# Reviewing a minibinder for a Hymenoscyphus TUDOR domain protein

A proline in a loop rich in glycine and charged residues was the landmark of this site on the hypervirulence associated TUDOR domain-containing protein from Hymenoscyphus. All structures and binding outcomes here were computed, not measured.

Target sequence: MTRDEHQRKVEENEEERGGTVKKGEPSRFKPGATVYFDPGGNSALEGPYLISTVPSAKNYVLCDPTDHSVIKNGEVIRESKLVKG

Starting binder, 92 residues: QKLKDLGFTIDIKETEDEYGPMIEFKLNSKEGITIAIYYYINLKTLYYYGVYDKNGNPIYLDQSYLEKKYGLNLDKLSKMTADELKKYFKLQ

Computed backbone of the complex, before any changes:
Amino acid sequence: MTRDEHQRKVEENEEERGGTVKKGEPSRFKPGATVYFDPGGNSALEGPYLISTVPSAKNYVLCDPTDHSVIKNGEVIRESKLVKG
Amino acid sequence: QKLKDLGFTIDIKETEDEYGPMIEFKLNSKEGITIAIYYYINLKTLYYYGVYDKNGNPIYLDQSYLEKKYGLNLDKLSKMTADELKKYFKLQ
Repeated sequence: MTRDEHQRKVEENEEERGGTVKKGEPSRFKPGATVYFDPGGNSALEGPYLISTVPSAKNYVLCDPTDHSVIKNGEVIRESKLVKG
Repeated sequence: QKLKDLGFTIDIKETEDEYGPMIEFKLNSKEGITIAIYYYINLKTLYYYGVYDKNGNPIYLDQSYLEKKYGLNLDKLSKMTADELKKYFKLQ
């Protein structure tokens, strides 16, 4: 086993054991996933919402889970503001 | 059922972002609906980015609807290689 092959295996195992989202993946959520919005500042999480679109890596547009209408006037929401539902 | 027979035009574009080189498959219907699918070449992973209506507004269409209405089986597409995806959409 080469040094590079060993290091790659170690990194893969850590990613698989470390969480639900792989390190370095373009986007954690896809359309239809349920999320909550974290406004920060000790405010309560808002939601649940669905991912409507993913206009660029780690950026999302959210919609209402019942009627699928876009929420927040289509504001693009960064992944760091979202919690898995 | 072929996407062109349903009135789609299919644009295939190679590009890149901070996660590496990727292929964009943009499917544009006669009604003005756009379906965007991305394949990250180095990750060998297909990402379905979503649907936009005729006014450019994002809408959510689930996988069952896409399969029934347009013959798009995202699960099957996600198992294809880049060359298979290009051939599949080029022949539509």

That proline, the target's P26, initially lay against binder residues Y19, Y40, L43 and Y47. The binder's Y49 shared a backbone hydrogen bond with target V54, and its P58 and Y60 covered neighbouring strands. Each mutant carried swaps in the binder and was compared with the baseline, the best design up to then.

## Y19→R/L43→I/Y49→R

Following Y19→R/L43→I/Y49→R, the complex showed severely impaired predicted binding. Y19 had spanned the target's G24–P26, A57 and K58, while L43 touched P26 and Y49 bonded to target V54. The mutant could not be placed reliably. Arginine may have been unwelcome near the target's lysines, but no swap could be singled out.

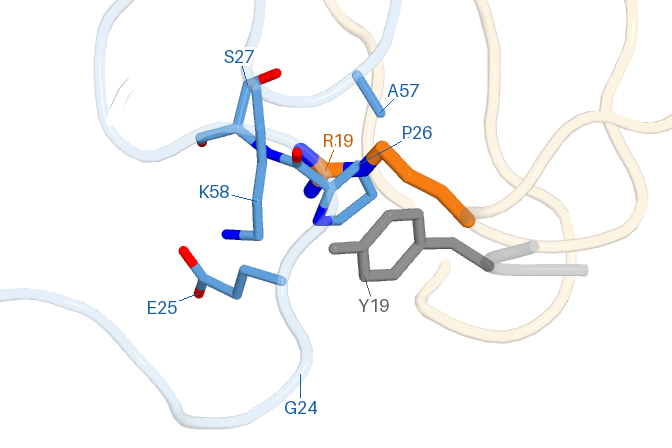
Y19→R overlaid on the earlier pose, with the old side chain gray, the new one orange, and target residues including P26, A57 and K58 blue. These views use one predicted model apiece and draw its polar contacts as dashes; the text follows the consensus of the predictions, so the two can differ.

## D11→E/Y60→F

Against the baseline, D11→E/Y60→F won on predicted binding, and both swaps were kept. Position 11 had no lasting target contact either way. F60 retained the tyrosine's contacts with target P31, G32, S52, C63 and H68. Dropping the hydroxyl may have made the ring cheaper to bury, though the contacts showed no difference.

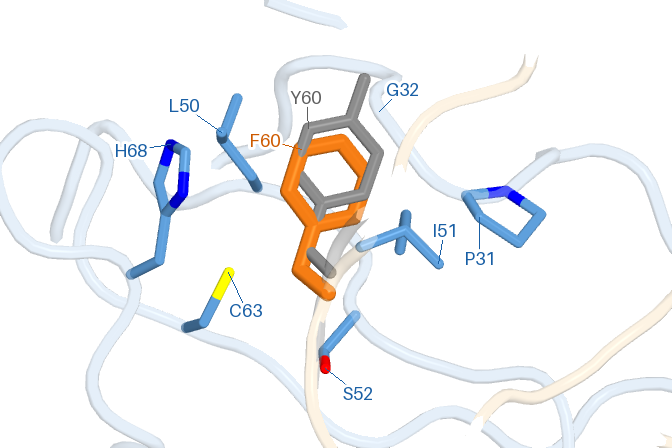
Y60→F beside target P31, G32, S52, C63 and H68.

## L43→F/F60→Y/Q63→I

Once L43→F/F60→Y/Q63→I was in the sequence, expected affinity was much lower. The swaps enlarged a side chain touching target P26, restored the hydroxyl at 60 and altered a helix position with no stable target contact. No dependable pose emerged to separate their effects.

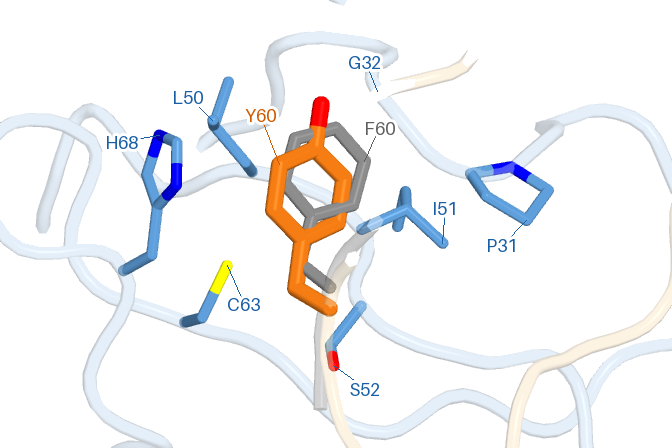
F60→Y near target P31, G32, C63 and H68.

## Y19→Q/Y47→L/Y49→F

Modelled engagement of the target by Y19→Q/Y47→L/Y49→F waned sharply. Y19 and Y47 had both rested on target E25 and P26, and Y49 on P31. The new pose was uncertain. Aromatic faces pack well against proline, so removing both rings from P26 together was a plausible cost.

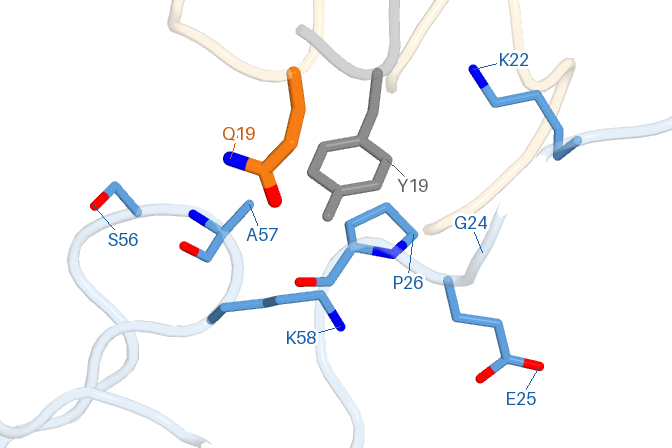
Y19→Q superposed on the earlier pose, near target E25, P26, A57 and K58.

## Y19→K/Y49→A

Y19→K/Y49→A was predicted to leave the binder far less able to bind. It removed rings from the target's P26 and P31, and no convincing complex formed. The added positive charge near target K58 may have contributed.

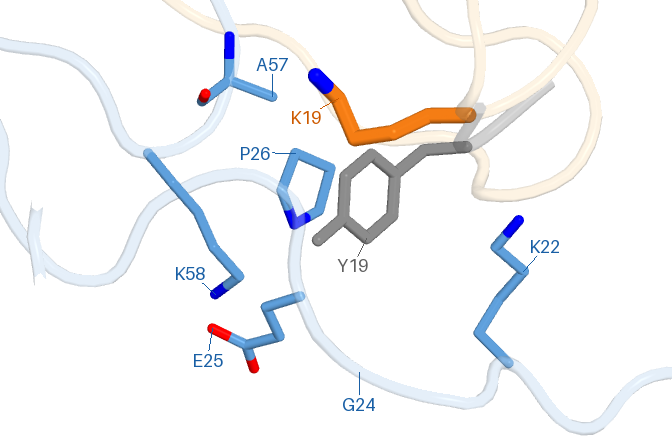
Y19→K set on the earlier pose, near target P26, A57 and K58.

## Y40→L/L43→I/Y49→E

Following Y40→L/L43→I/Y49→E, computed binding was greatly impaired. Y40 and L43 had lined target P26, and Y49 had met P31. With no trustworthy pose, thinner packing around P26 and an acid replacing a packing ring both remained possible causes.

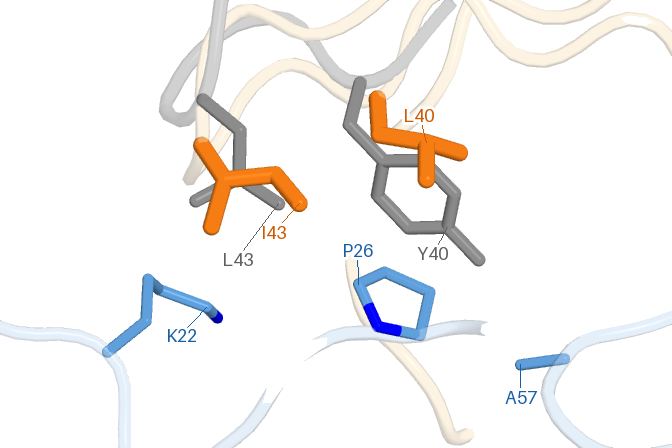
L43→I and Y40→L overlaid on the earlier pose, with target K22, P26 and A57.

## Y19→R/Y49→N

Against the baseline, Y19→R/Y49→N lost heavily on predicted binding. The rings contacting target P26 and P31 became polar side chains, and the pose again went unresolved. Every mutant so far that changed 19 had also changed 49, so their effects stayed entangled.

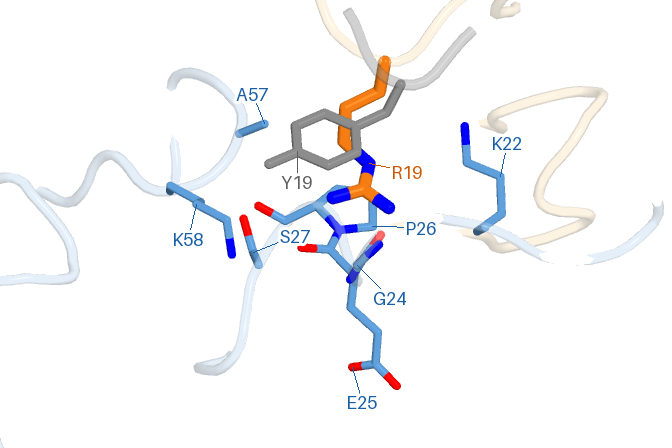
Y19→R superposed on the earlier pose, near target G24, P26 and K58.

## M22→K/Y48→F

Once M22→K/Y48→F was in the sequence, expected affinity was higher, and this became the baseline. Binder position 22 made no consistent target contact. Y48 had lain against target V54 and S56, whereas F48 met P31, a suitable partner for a nonpolar ring. The binder's Y52 gained a hydrogen bond to target T53, and F60 traded target S52 for L50. The benefit may have come from this reseating.

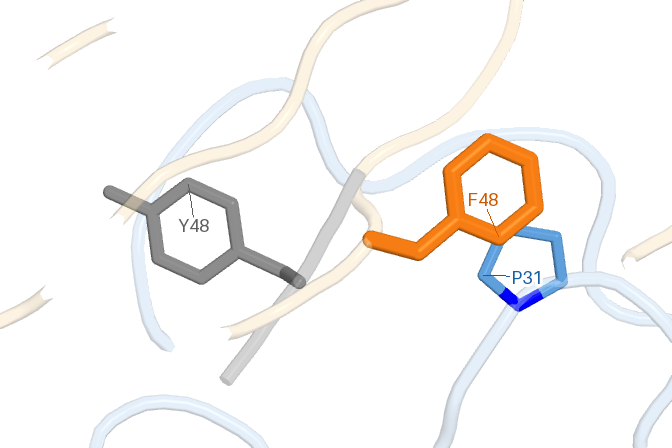
Y48→F beside target P31, with the old binder laid onto the new pose.

## E18→N

Modelled engagement by E18→N waned markedly. E18 had only grazed target V21, K22 and A57, and N18 held no lasting contact. Such light packing hardly explained the loss from this lone swap; the acid may have supplied longer-range attraction to the target's lysines.

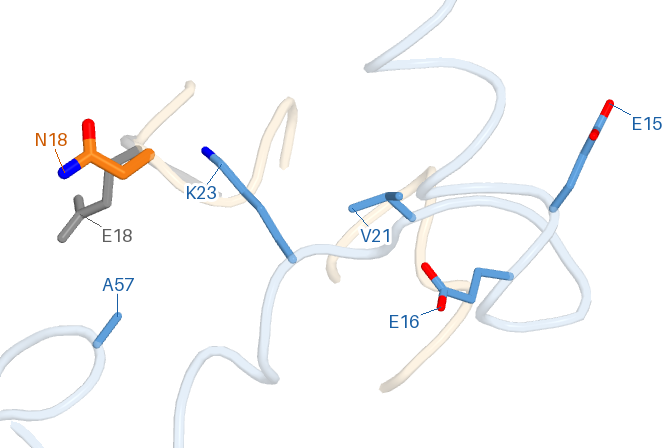
E18→N with target E15, E16, V21, K23 and A57.

## L61→A

L61→A was predicted to leave the binder better able to bind, and it was carried forward. L61 had no stable target contact, and A61 merely brushed target P31. The binder's P58 moved from target V61 to V70, while Y52 lost its hydrogen bond to T53. The smaller side chain perhaps let the loop settle more comfortably.

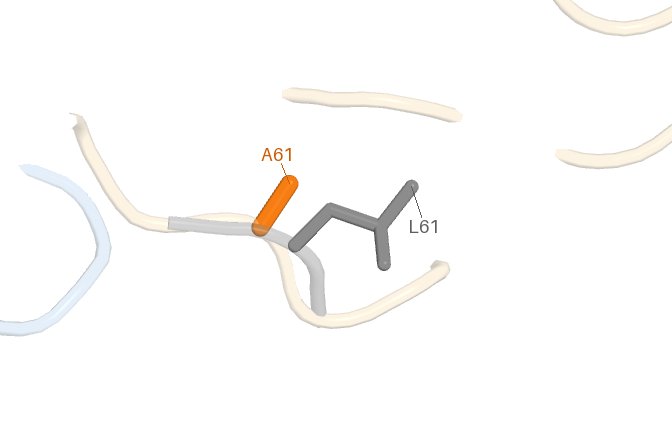
L61→A, with no target residue near enough to be drawn.

## L43→Y/Y47→W/Y49→A

Following L43→Y/Y47→W/Y49→A, predicted binding was badly impaired. Y43 extended from target P26 to G24 and E25, hydrogen bonding to the G24 backbone, and W47 kept P26 and S27. A49 preserved the backbone bond to target V54 but gave up packing there, along with the hydrogen bond and packing at S27. Binder Y19 also lost target E25. This mixed exchange did not clearly explain so large a drop.

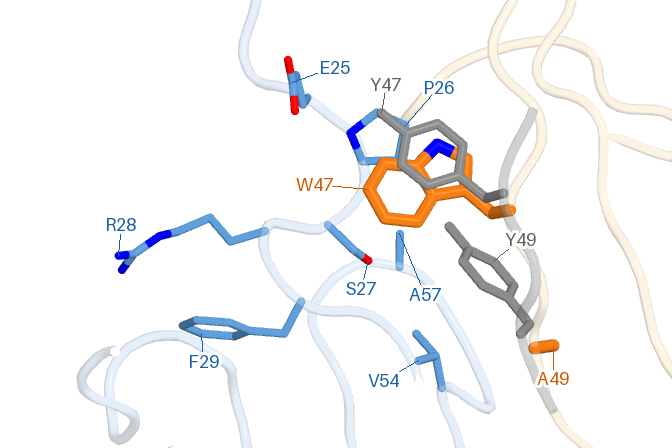
Y49→A and Y47→W near target P26, S27 and V54.

## L43→Y/K44→E/Y49→A

Against the baseline, L43→Y/K44→E/Y49→A won on predicted binding, and all three swaps were adopted. Y43 covered target E25 as well as P26. A49 again kept only the backbone bond to target V54, and Y19 again lost E25, so those losses were tolerable. Unlike the previous mutant, this one retained Y47 and carried E44. Position 44 had no persistent contact either way, but its charge reversal may have suited the target's lysines.

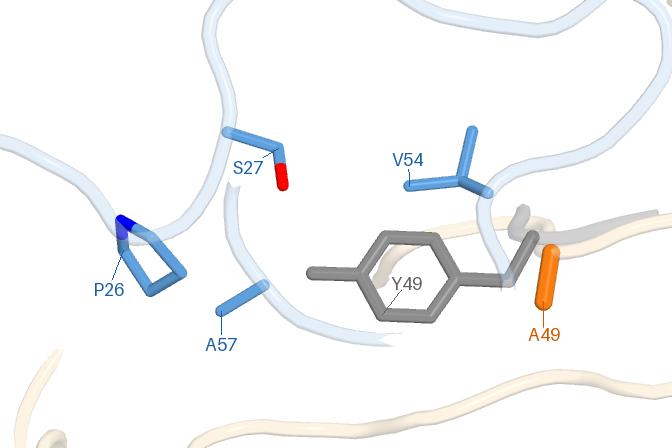
Y49→A beside target P26, S27, V54 and A57.

## P58→I/F60→Y

Once P58→I/F60→Y was in the sequence, expected affinity was far lower. I58 kept target T53 but exchanged V70 for V61. Y60 traded target G32 for S52, and Y43 picked up G24. These modest changes left the loss unexplained, though a looser loop without proline or a poorly accommodated hydroxyl could have mattered.

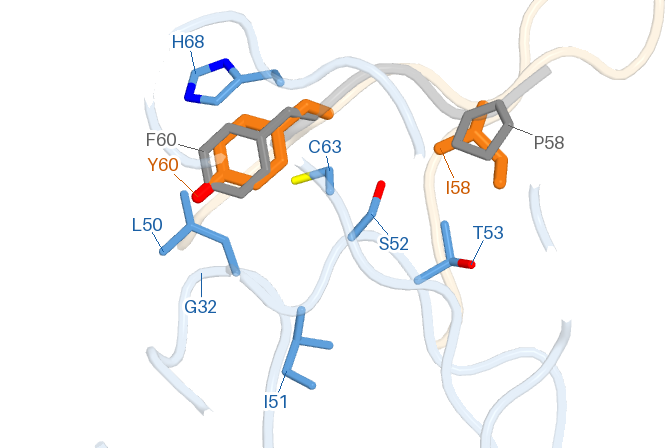
F60→Y and P58→I near target G32, L50, S52, T53 and H68.

## Y47→S/F48→L/P58→E

Modelled engagement by Y47→S/F48→L/P58→E fell steeply. Y47 had covered target P26 and S27, F48 had met P31, and P58 had touched T53 and V70. No reliable pose remained, perhaps because packing was disturbed across the whole site.

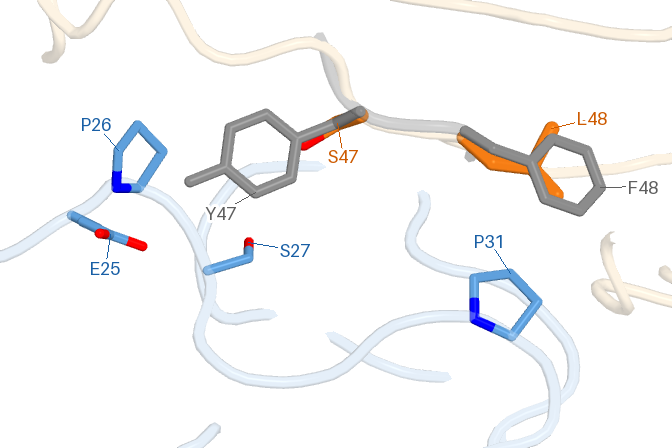
Y47→S and F48→L set on the earlier pose, with target P26, S27 and P31.

## E18→P/Y40→F

E18→P/Y40→F was predicted to leave the binder much less able to bind. P18 lost the glutamate's faint contact with target K23, while F40 kept P26 and added A57. The binder's D17 gained a hydrogen bond to the A57 backbone and its T45 reached P26, but Y19 left P26. Losing the acid at 18 was again a suspect, although proline could also have distorted the loop.

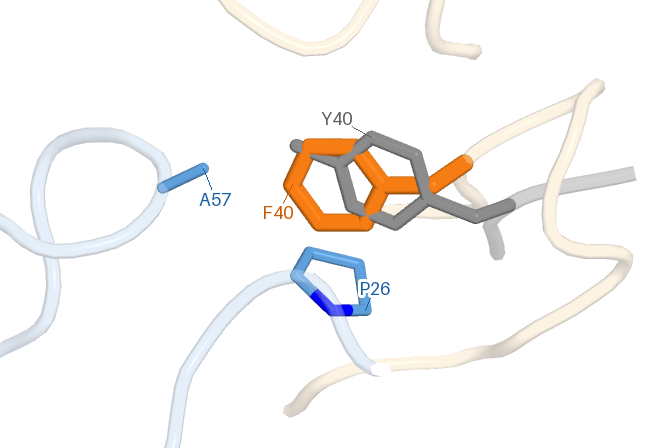
Y40→F beside target P26 and A57.

## Y19→N/F60→Y/A61→F

Following Y19→N/F60→Y/A61→F, computed binding was strongly impaired. The pose shifted: N19 kept target A57 but lost P26 and K58, Y60 lost L50 and C63, and F61 no longer brushed P31. Y40 gained a hydrogen bond to the target's A57 backbone, while Y43 lost E25. Bulk at 61 may have unseated the loop, consistent with the earlier gain from alanine.

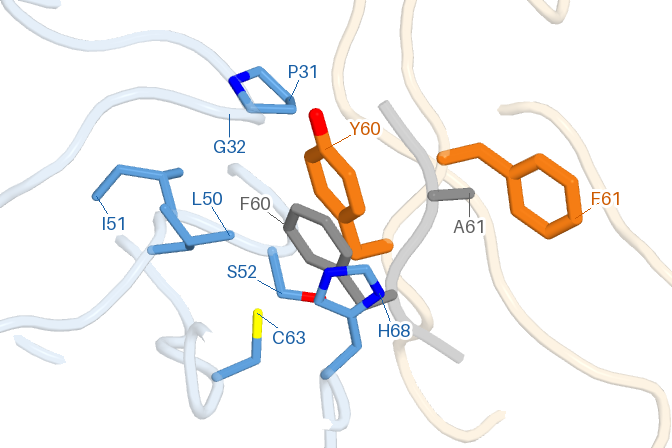
F60→Y and A61→F near target P31, G32, L50, C63 and H68.

## Y19→A/Y47→W/N57→K

Against the baseline, Y19→A/Y47→W/N57→K won on predicted binding and was retained. A19 kept target P26 but released A57 and K58. The binder's D17 now lay against target S56 and A57, hydrogen bonding to the A57 backbone. W47 added target E25 and K30 to P26 and S27, while binder position 57 still made no regular contact. Alanine may have cleared room for D17 and the larger ring, which would explain why tryptophan fared better here than alongside Y19.

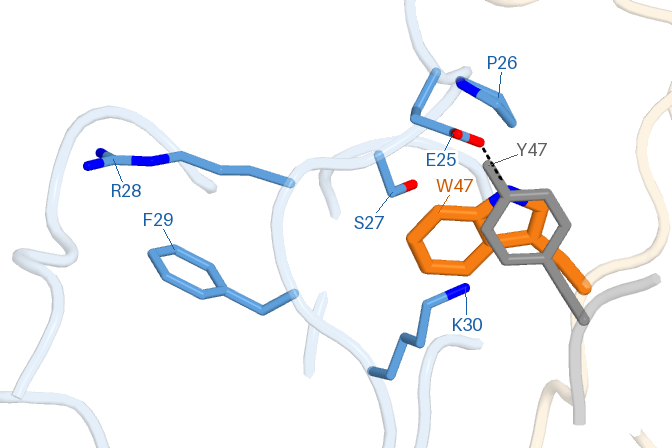
Y47→W against target E25, P26, S27 and K30.

## The resulting design

That mutant was the best overall, with a confidently modelled interface and far better predicted binding than the start.

Its sequence: QKLKDLGFTIEIKETEDEAGPKIEFKLNSKEGITIAIYYYINYETLWFAGVYDKNGKPIFADQSYLEKKYGLNLDKLSKMTADELKKYFKLQ

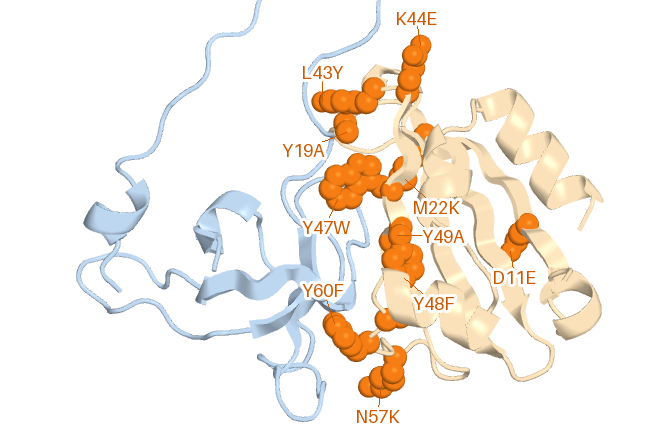
The whole complex, with the target pale blue, the binder pale orange and side chains differing from the start as orange spheres.

## What the target wanted

The predictions favored an aromatic enclosure for target P26, built from binder Y40, Y43 and W47, with a small A19 alongside. They also favored nonpolar rings at 48, against target P31, and at 60, against G32, L50, C63 and H68. Nearby, P58 covered target T53 and V70, and alanine suited 61. At 49, alanine sufficed to keep the backbone bond to target V54.

Polar contacts completed the site. Binder D17 and Y40 bonded to the target's A57 backbone, Y38 to that of P55, and N42 to that of K22. Binder E18 ended in a salt bridge with target R78, and its acid looked worth preserving.

The predictions discouraged replacing E18 and, less directly, polar or positive swaps at 19 and 49, nonaromatic residues at 40 or 47, replacing P58, tyrosine at 60 and bulk at 61. Only E18→N and L61→A were tested alone, so the other preferences rested on combinations.